# Antibody Fv mutants against a bacterial acyl carrier protein

The target was a bacterial acyl carrier protein.

Target sequence: MEEKEIFEKLIAILKNYTKDPSLLEKATMNTHIIEDLKVNSARLVDVVIKCEDEFGITIEDDEADKIRTIGDAVELVKKKLG

Starting Fv: VH: EVQLVQSGAEVKKPGESLKISCKGSGYISFFIQIAWVRQMPGKGLEWMGMIYPSSSFIRYSPSFQGQVTISADKSITTAYLQWSSLKASDTAMYYCARIEYTRVGVAIYWGQGTLVTVSS VL: DIVMTQTPLSSPVTLGQPASISCRSSQSLTDSNGKTMLSWLQQRPGQPPRLLIYKLSNRASGVPDRFSGSGAGTDFTLKISRVEAEDVGVYYCMQYATNPRTFGGGTKVEIK

Predicted starting complex, target first:
């Protein structure tokens, strides 16, 4: 799966977990998920679960712990798809 | 069992600085948050802010932004709340709470509270 | 900030009888996925708060089934089906749909 396709799928997922989905229109690989996209931190586990379902992967808690930006998430998905 | 132990009660004068602590145990991850909650004498609960110890990202309530500093040292699983210059109106009980968002639900572990008394 | 308004301020209840606590928010607490980000806390006399209910109606671990949460939009209710002596304390609703997180003013439950 191409990096661009992974990015677009992640954007589509994140859109459902922020009160301001318009923030995703300018998102890049360097965009911070909580700080820049204002994702409700109470929903982060649900985001992880949705990503696992979308990509058919398993994300361990310690792997999720290292994610700050959309780019971090893209790289993790690339690694898991391998 | 996760336990949060807060530093002891403080008696201070206006203008003094103070840093209180909340020491926890257990795993630190992106899904763990430490919140600080104020309860003024005879009053309800007020959310002051929170920190993600894994990243040190901090969110403040606007009412407390610039009034306090929230921090953490994840190497010793401790969160801090500090004032550079206390006011008499800072007299209150201060609770820390460790919030865990898990695949099976939500758990919150509370410290015992730190009573701060600021009197002129 | 989302304002949370609780009623009543005090709820004296006969032991074994039901209690009902209301909470109203100034804005909807429901996100785009239909989840309502509202919790209920209990604070017994002299103790720190305790989580009772999260996401509107889910009981936290160890919370008895006599506690239930319900509601929609901006109107929420905590019910205690049969009040026990240990249920004396102050109950707070809290929204976590947006920042800052905000609490209701509290409802004191006491045995009359």
């Amino acid at each position: 799966m191409e990096e661009k396709e992974i990015f677009e799928k992640l954007i589509a997922i994140l859109k459902n977990y922020t009160k301001d989905p318009s923030l995703l229109e300018k998102a890049t690989m360097n965009t911070h998920i909580i700080e820049d996209l204002k994702v409700n931190s109470a929903r982060l586990v649900d985001v992880v679960i949705k990503c696992e379902d979308e990509f058919g992967i398993t994300i361990e808690d310690d792997e999720a712990d290292k994610i700050r930006t959309i780019g971090d998430a893209v790289e993790l998905v690339k690694k898991k798809l391998g | 069992e996760v336990q949060l132990v807060q530093s002891g009660a403080e008696v201070k004068k206006p203008g003094e600085s103070l840093k209180i602590s909340c020491k926890g145990s257990g795993y630190i991850s992106f899904f763990i948050q430490i919140a600080w909650v104020r309860q003024m004498p005879g009053k309800g609960l007020e959310w002051m802010g929170m920190i993600y110890p894994s990243s040190s990202f901090i969110r403040y309530s606007p009412s407390f932004q610039g009034q306090v500093t929230i921090s953490a040292d994840k190497s010793i699983t401790t969160a801090y709340l500090q004032w550079s210059s206390l006011k008499a109106s800072d007299t209150a009980m201060y609770y820390c709470a460790r919030i865990e968002y898990t695949r099976v639900g939500v758990a919150i572990y509370w410290g015992q509270g730190t009573l701060v008394t600021v009197s002129s | 900030d989302i304002v949370m308004t609780q009623t009543p301020l005090s709820s004296p209840v006969t032991l074994g009888q039901p209690a009902s606590i209301s909470c109203r928010s100034s804005q909807s607490l429901t996100d785009s996925n239909g989840k309502t980000m509202l919790s209920w806390l209990q604070q017994r006399p002299g103790q720190p708060p305790r989580l009772l209910i999260y996401k509107l109606s889910n009981r936290a671990s160890g919370v008895p089934d006599r506690f239930s949460g319900s509601g929609a939009g901006t109107d929420f209710t905590l019910k205690i089906s049969r009040v026990e002596a240990e249920d004396v304390g102050v109950y707070y609703c809290m929204q976590y749909a947006t920042n800052p997180r905000t609490f209701g003013g509290g409802t004191k439950v006491e045995i009359k």

Nothing was measured at the bench; all structures and binding effects here were computed.

## 1. VL D31W and T98W

The starting Fv, numbered sequentially along each chain, was the first template. Its VL D31 formed a salt bridge with target R43, and VL T98 grazed target K19. Both became tryptophan, and predicted binding was impaired.

The mutant could not be placed reliably on the target. Trading arginine's charge partner for a bulky neutral ring was one plausible cost.

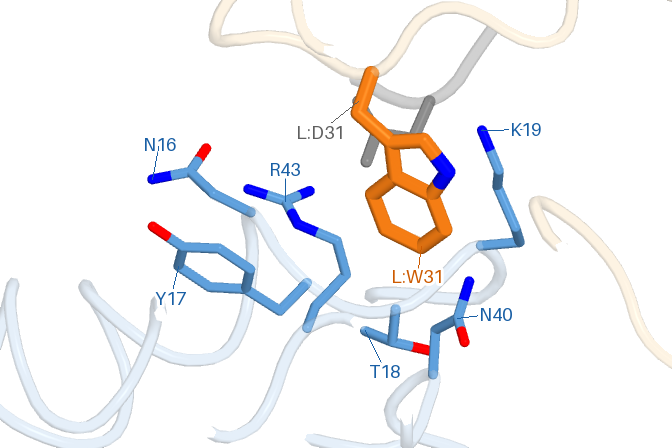
VL D31W near target N16, K19, N40 and R43, with the old side chain gray, the new one orange and target residues blue. In every panel, a dashed line is a polar contact in that particular model; the text counts only contacts that most of the models share.

## 2. VH S29A, Q33L and F57R

VH S29 rested against target D65, VH Q33 hydrogen-bonded to target S41, and VH F57 covered target I34 and E35. With S29A, Q33L and F57R, the modelled hold was far looser.

No trustworthy pose emerged. Leucine's side chain cannot hydrogen-bond, and arginine probably suited I34 less than phenylalanine did.

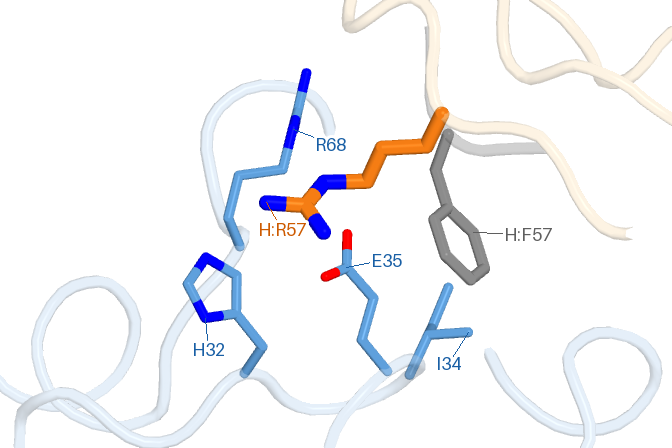
VH F57R near target I34, E35 and R68, overlaid on the template's pose.

## 3. VH T102F and VL R101Y

VH T102 brushed target V45, while VL R101 hydrogen-bonded to target N40. Carrying T102F and R101Y, the Fv was predicted to bind far worse than the template.

Its contacts were uncertain, but the rings may have crowded the interface or disrupted the N40 bond.

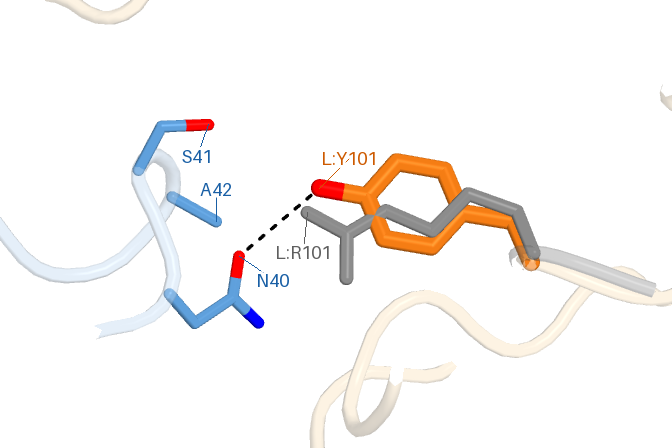
VL R101Y beside target N40, S41 and A42.

## 4. VH F30Y and R103Y

VH F30 lay against target I34, L44 and D65, with a backbone hydrogen bond to D65. VH R103 touched target V45, paired with E52 and bonded to the I59 backbone. The computed verdict on tyrosine at both positions was a large loss.

The binding geometry was unresolved. Tyrosine could not have kept the E52 salt bridge, making R103Y a reasonable suspect.

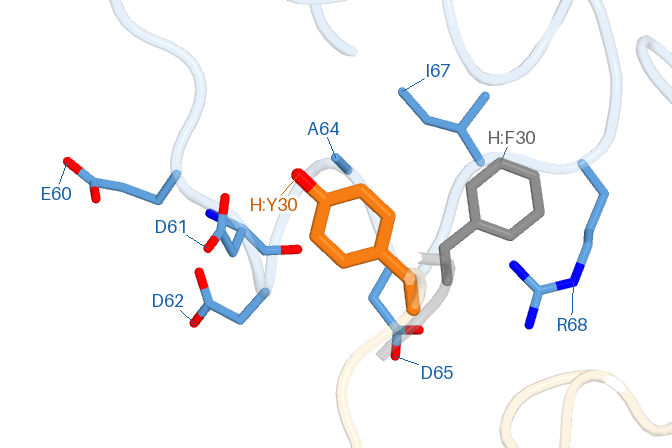
VH F30Y near target D61, A64 and D65, overlaid on the template's pose.

## 5. VH S54M, VH F57H and VL D31W

VH S54 had a backbone hydrogen bond to target R68, VH F57 contacted target I34 and E35, and VL D31 paired with target R43. After S54M, F57H and D31W, predicted affinity fell sharply.

No dependable structure resulted. Weaker nonpolar packing on I34 may have compounded the missing salt bridge.

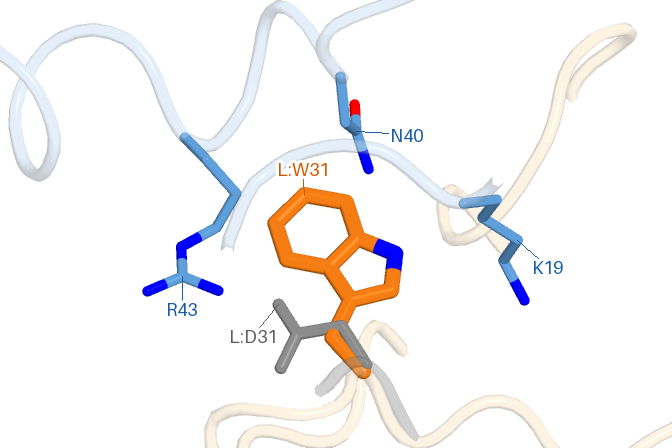
VL D31W near target K19, N40 and R43, overlaid on the template's pose.

## 6. VH F30V, F31L and M50L

VH F30 and F31 shared target L44, with F31 also covering target V45, V48 and A64; VH M50 skimmed target S41. The changes were F30V, F31L and M50L, and severe impairment followed in the prediction.

The pose was uncertain. Shrinking both rings together possibly left this nonpolar helical patch poorly covered.

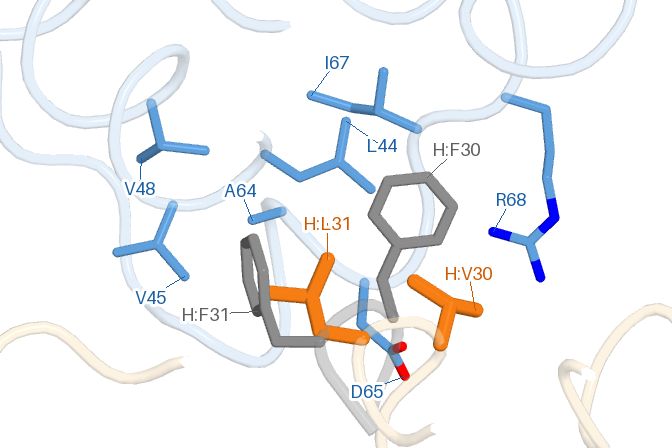
VH F30V and F31L near target L44, V45, V48 and A64.

## 7. VH F30R, VH R103Y and VL D31E

These changes replaced the ring on target I34 and L44 and the charge partners of target E52 and R43. Their computed effect was a much looser grip.

Without a credible pose, blame was hard to assign. D31E preserved the charge but lengthened its reach, while R103Y again removed the partner for E52.

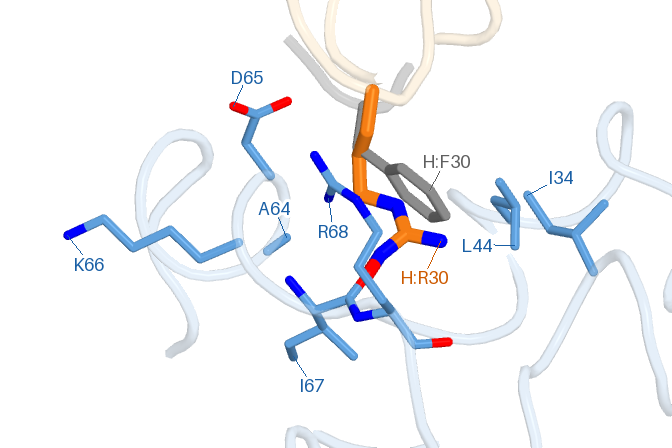
VH F30R near target I34, L44, D65 and R68.

## 8. VH F31Y, VH Q33R and VL D31Y

VH F31 sat on the nonpolar patch, VH Q33 bonded to target S41, and VL D31 paired with target R43. With F31Y, Q33R and D31Y, the mutant was expected to bind much worse than the template.

Its placement was unreliable. A longer, charged residue beside S41 and a missing acid beside R43 were both plausible causes.

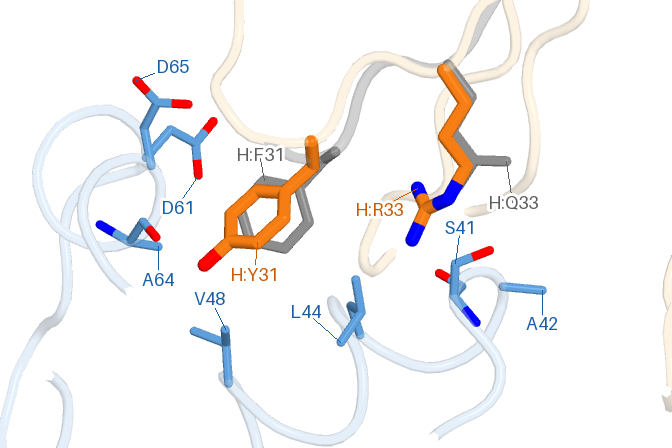
VH F31Y and Q33R near target S41, L44 and V48, overlaid on the template's pose.

## 9. VL S32G and N33D

VL S32 and N33 both hydrogen-bonded to the backbone of target N16, and N33 also leaned on target N16 and Y17. For S32G with N33D, the predicted verdict was a large gain, and this mutant became the template.

VL G32 bonded to N16 backbone to backbone, and VL D33 formed a salt bridge with target R43. VH F31 also reached target D61, and VL A97 gained a backbone hydrogen bond to target N40. The extra acid probably complemented R43, perhaps helped by glycine's flexibility, though neither change was tested alone.

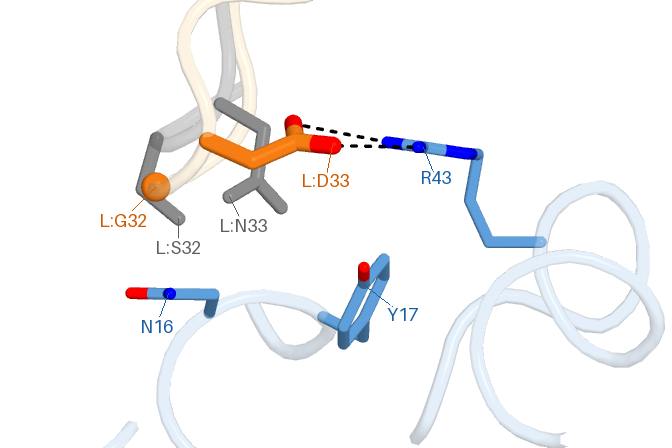
VL S32G and N33D beside target N16, Y17 and R43.

## 10. VH T102L and VL T30D

VH T102 lightly touched target V45, and VL T30 made a backbone hydrogen bond to target K19. After T102L and T30D, computed affinity dropped far below the template's.

No reliable contacts could be assigned. As with phenylalanine, VH 102 may have lacked room for leucine, or the aspartate may have disturbed the VL loop.

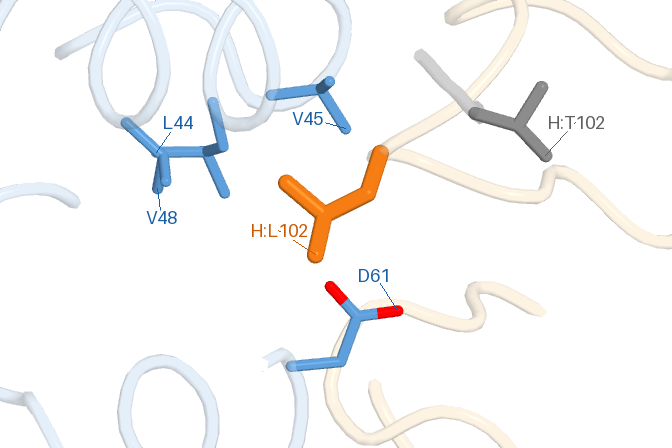
VH T102L near target L44, V45 and V48, overlaid on the template's pose.

## 11. VH Y27R and S29N

VH Y27 and S29 only grazed target D61 and D65, respectively. Changing them to arginine and asparagine had essentially no net effect on predicted binding, so the template stayed.

VH R27 found no stable partner, while VH N29 settled against D65. VH F30 exchanged target A64 for I34 and R68, suggesting contacts were rearranged without being strengthened.

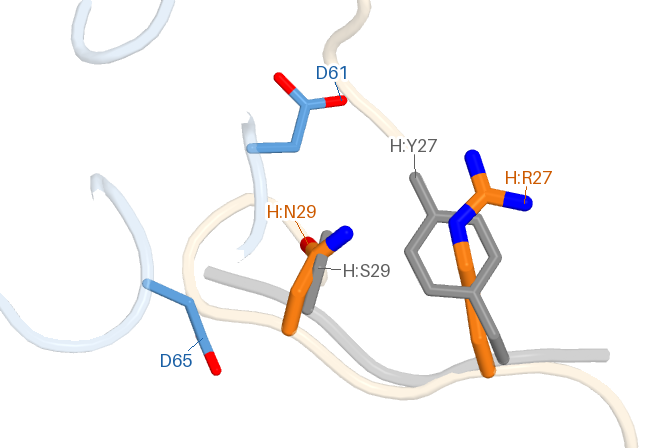
VH Y27R and S29N near target D61 and D65.

## 12. VH F30H and VL A97T

VH F30 contacted target L44, A64 and D65, and VL A97 had its backbone bond to target N40. With F30H and A97T, the modelled hold was neither clearly tighter nor looser, and neither change was kept.

VH H30 lay against target D61 and D65, retaining the backbone bond to D65, while VH F31 left D61. VL T97 kept N40 and added a hydrogen bond to target K19, possibly offsetting the lost nonpolar packing.

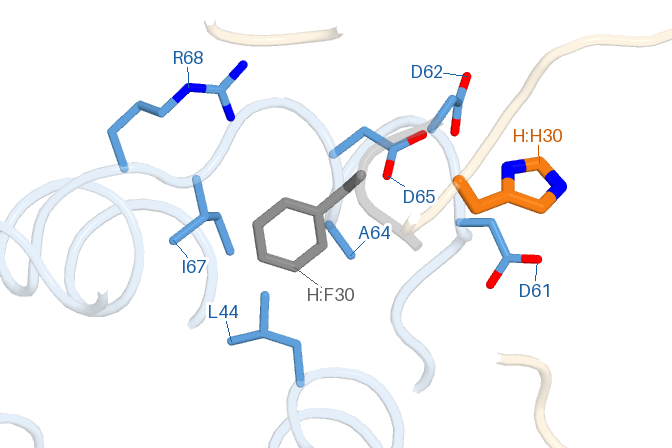
VH F30H near target L44, D61, A64 and D65.

## 13. VH Y52T, R59K and Y101D

VH Y52 contacted target I34 and hydrogen-bonded to S41, VH R59 brushed I34, and VH Y101 covered target A42. Carrying Y52T, R59K and Y101D, the Fv bound far worse than the template in the prediction.

VH T52 and K59 made no lasting contact, and VH D101 shifted to target V45. VL T98 reached target K19, but VL R101 lost target N40. Replacing a ring on A42 with an acid against valine was a likely contributor.

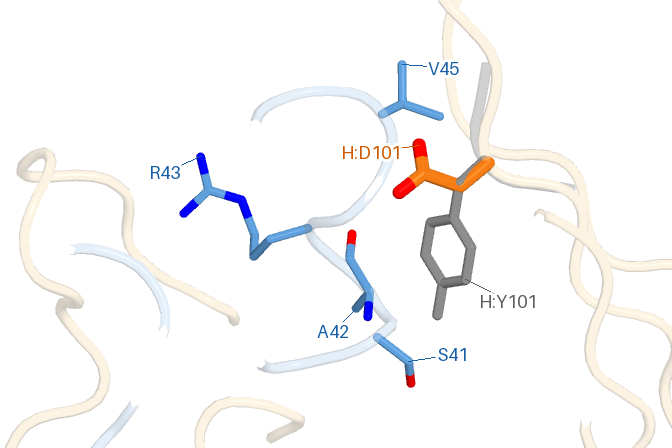
VH Y101D near target A42, R43 and V45.

## 14. VH S55L and VL K35E

VH S55 scarcely reached target R68, and VL K35 lay against target R43. The computed verdict on S55L with K35E was a gain, and both joined the template.

VH L55 packed against R68, while VL E35 stayed against R43 without a salt bridge. Leucine's larger surface, relief of lysine–arginine repulsion, or both could have helped.

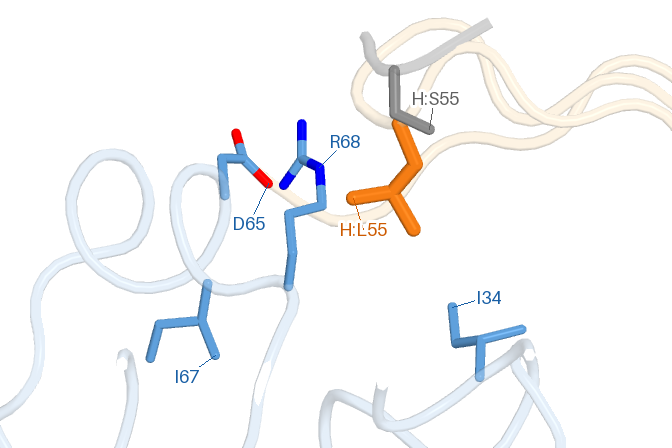
VH S55L near target I34, D65 and R68.

## 15. VH F30S, VL Y96I and VL R101L

VH F30 now only skimmed target V48, D61, A64 and D65. VL Y96 covered target A42, and both its backbone and VL R101 bonded to target N40. After F30S, Y96I and R101L, expected affinity fell.

VH S30 hydrogen-bonded to D65, and VL D33 to target Y17. VL I96 kept its backbone bond but left A42, and VL L101 and A97 lacked the former N40 bonds. Those losses apparently outweighed the additions.

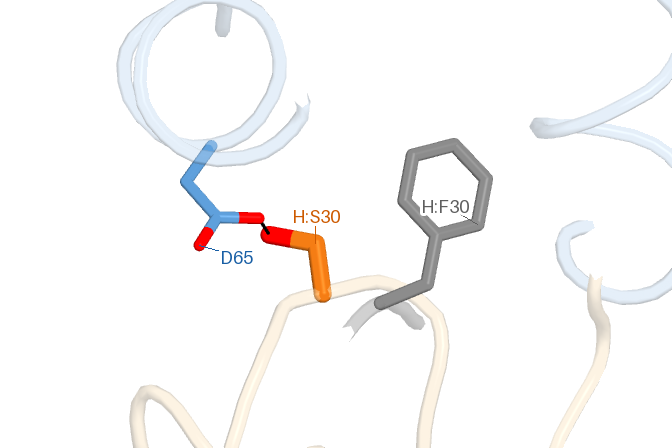
VH F30S beside target D65, with the template overlaid on the new pose.

## 16. VH F30I and F31Y

VH F30 had only glancing contacts, whereas VH F31 covered target L44, V45, V48 and A64. Changing them to isoleucine and tyrosine left predicted binding about level, and the template stood.

VH I30 packed against target L44, A64 and D65, with a backbone bond to D65; VH Y31 kept L44, V45 and V48. Covering the patch seemed to matter more than which residue covered it.

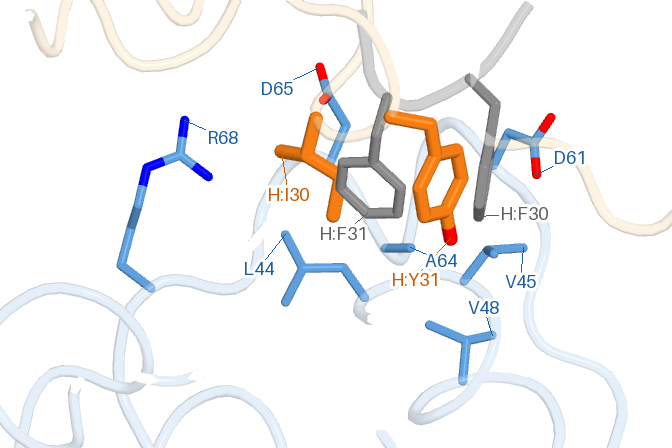
VH F30I and F31Y near target L44, V45, V48 and A64, with the template overlaid on the new pose.

## 17. VH S29F, F31G and Y52I

VH S29 grazed target D61, VH F31 occupied the nonpolar patch, and VH Y52 hydrogen-bonded to target S41. With S29F, F31G and Y52I, the modelled hold was tighter, making this the template.

VH G31 and I52 hardly touched the target, but VH F29 packed against target V45 and D61, and VH F30 now spanned the patch. VH Y27 gained a hydrogen bond to D61. VH S54 traded its bond to target R68 for one to D65, which VH L55 also reached, and VL D33 left target Y17. Glycine may have made room for the neighbouring rings, although no mutant isolated that effect.

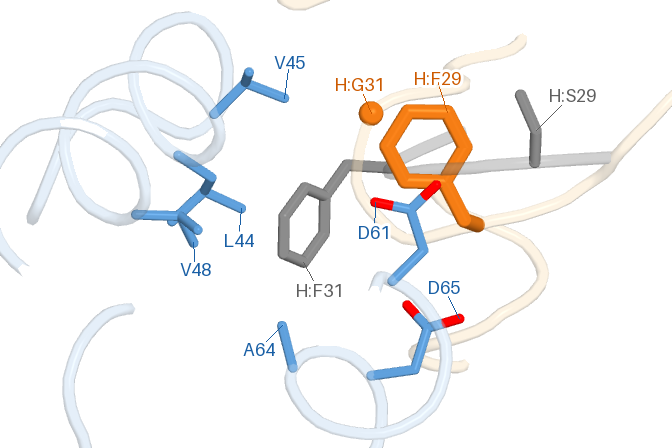
VH S29F and F31G near target L44, V45, V48 and D61.

## 18. VH L55E and Y101V

VH L55 rested on target D65, and VH Y101 on target A42. Carrying L55E and Y101V, the mutant was predicted to bind worse than the template.

VH E55 formed a salt bridge with target R68, VH V101 moved to target V45, and VH Q33 packed against target S41. However, VH Y27 lost its bond to target D61, and VH F29 left V45 and D61. The new charge pair probably could not repay the lost aromatic contacts.

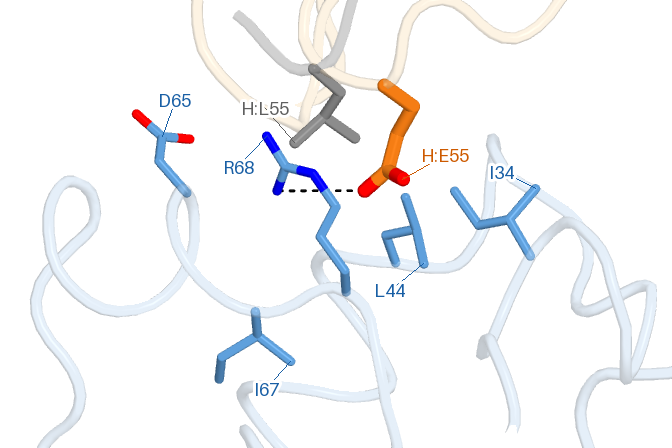
VH L55E near target I34, D65 and R68.

## The best design and what the predictions favored

Mutant 17 was best overall, with a confidently modelled interface and far better predicted binding than the start. It carried VH S29F, F31G, Y52I and S55L, plus VL S32G, N33D and K35E.

Final Fv: VH: EVQLVQSGAEVKKPGESLKISCKGSGYIFFGIQIAWVRQMPGKGLEWMGMIIPSLSFIRYSPSFQGQVTISADKSITTAYLQWSSLKASDTAMYYCARIEYTRVGVAIYWGQGTLVTVSS VL: DIVMTQTPLSSPVTLGQPASISCRSSQSLTDGDGETMLSWLQQRPGQPPRLLIYKLSNRASGVPDRFSGSGAGTDFTLKISRVEAEDVGVYYCMQYATNPRTFGGGTKVEIK

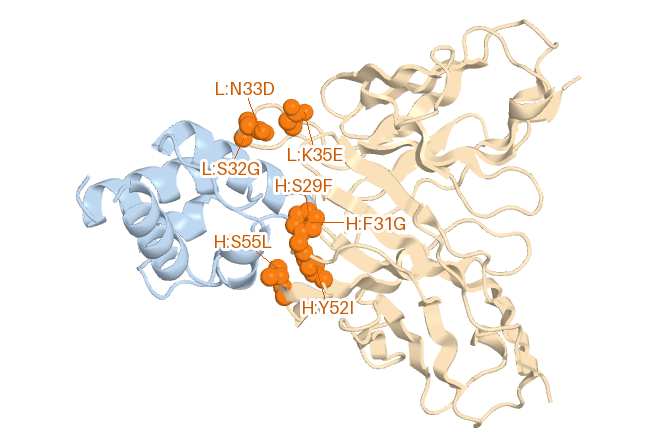
The final complex, with the target pale blue, the Fv pale orange and side chains differing from the start as orange spheres.

Every mutant combined changes, so preferences at single positions remained inferences. Around target R43, the predictions favored acids at VL 31, 33 and 35, with glycine at VL 32 against the target N16 backbone. That did not extend to the whole loop, since the mutant carrying VL T30D fared badly.

Over target L44, V45, V48 and A64, they favored hydrophobic cover, best supplied by phenylalanines at VH 29 and 30 beside glycine at VH 31, with leucine at VH 55 nearby. The rings at VH 31 and 52 were dispensable in that combination.

They also favored keeping VH Q33 for target S41, VH R103 for target E52, VL R101 for target N40, VH F57 on target I34, and the VH Y101 and VL Y96 rings on target A42. They disfavored mutants that removed those partners, enlarged VH T102, or shrank both VH 30 and 31 without supplying another ring.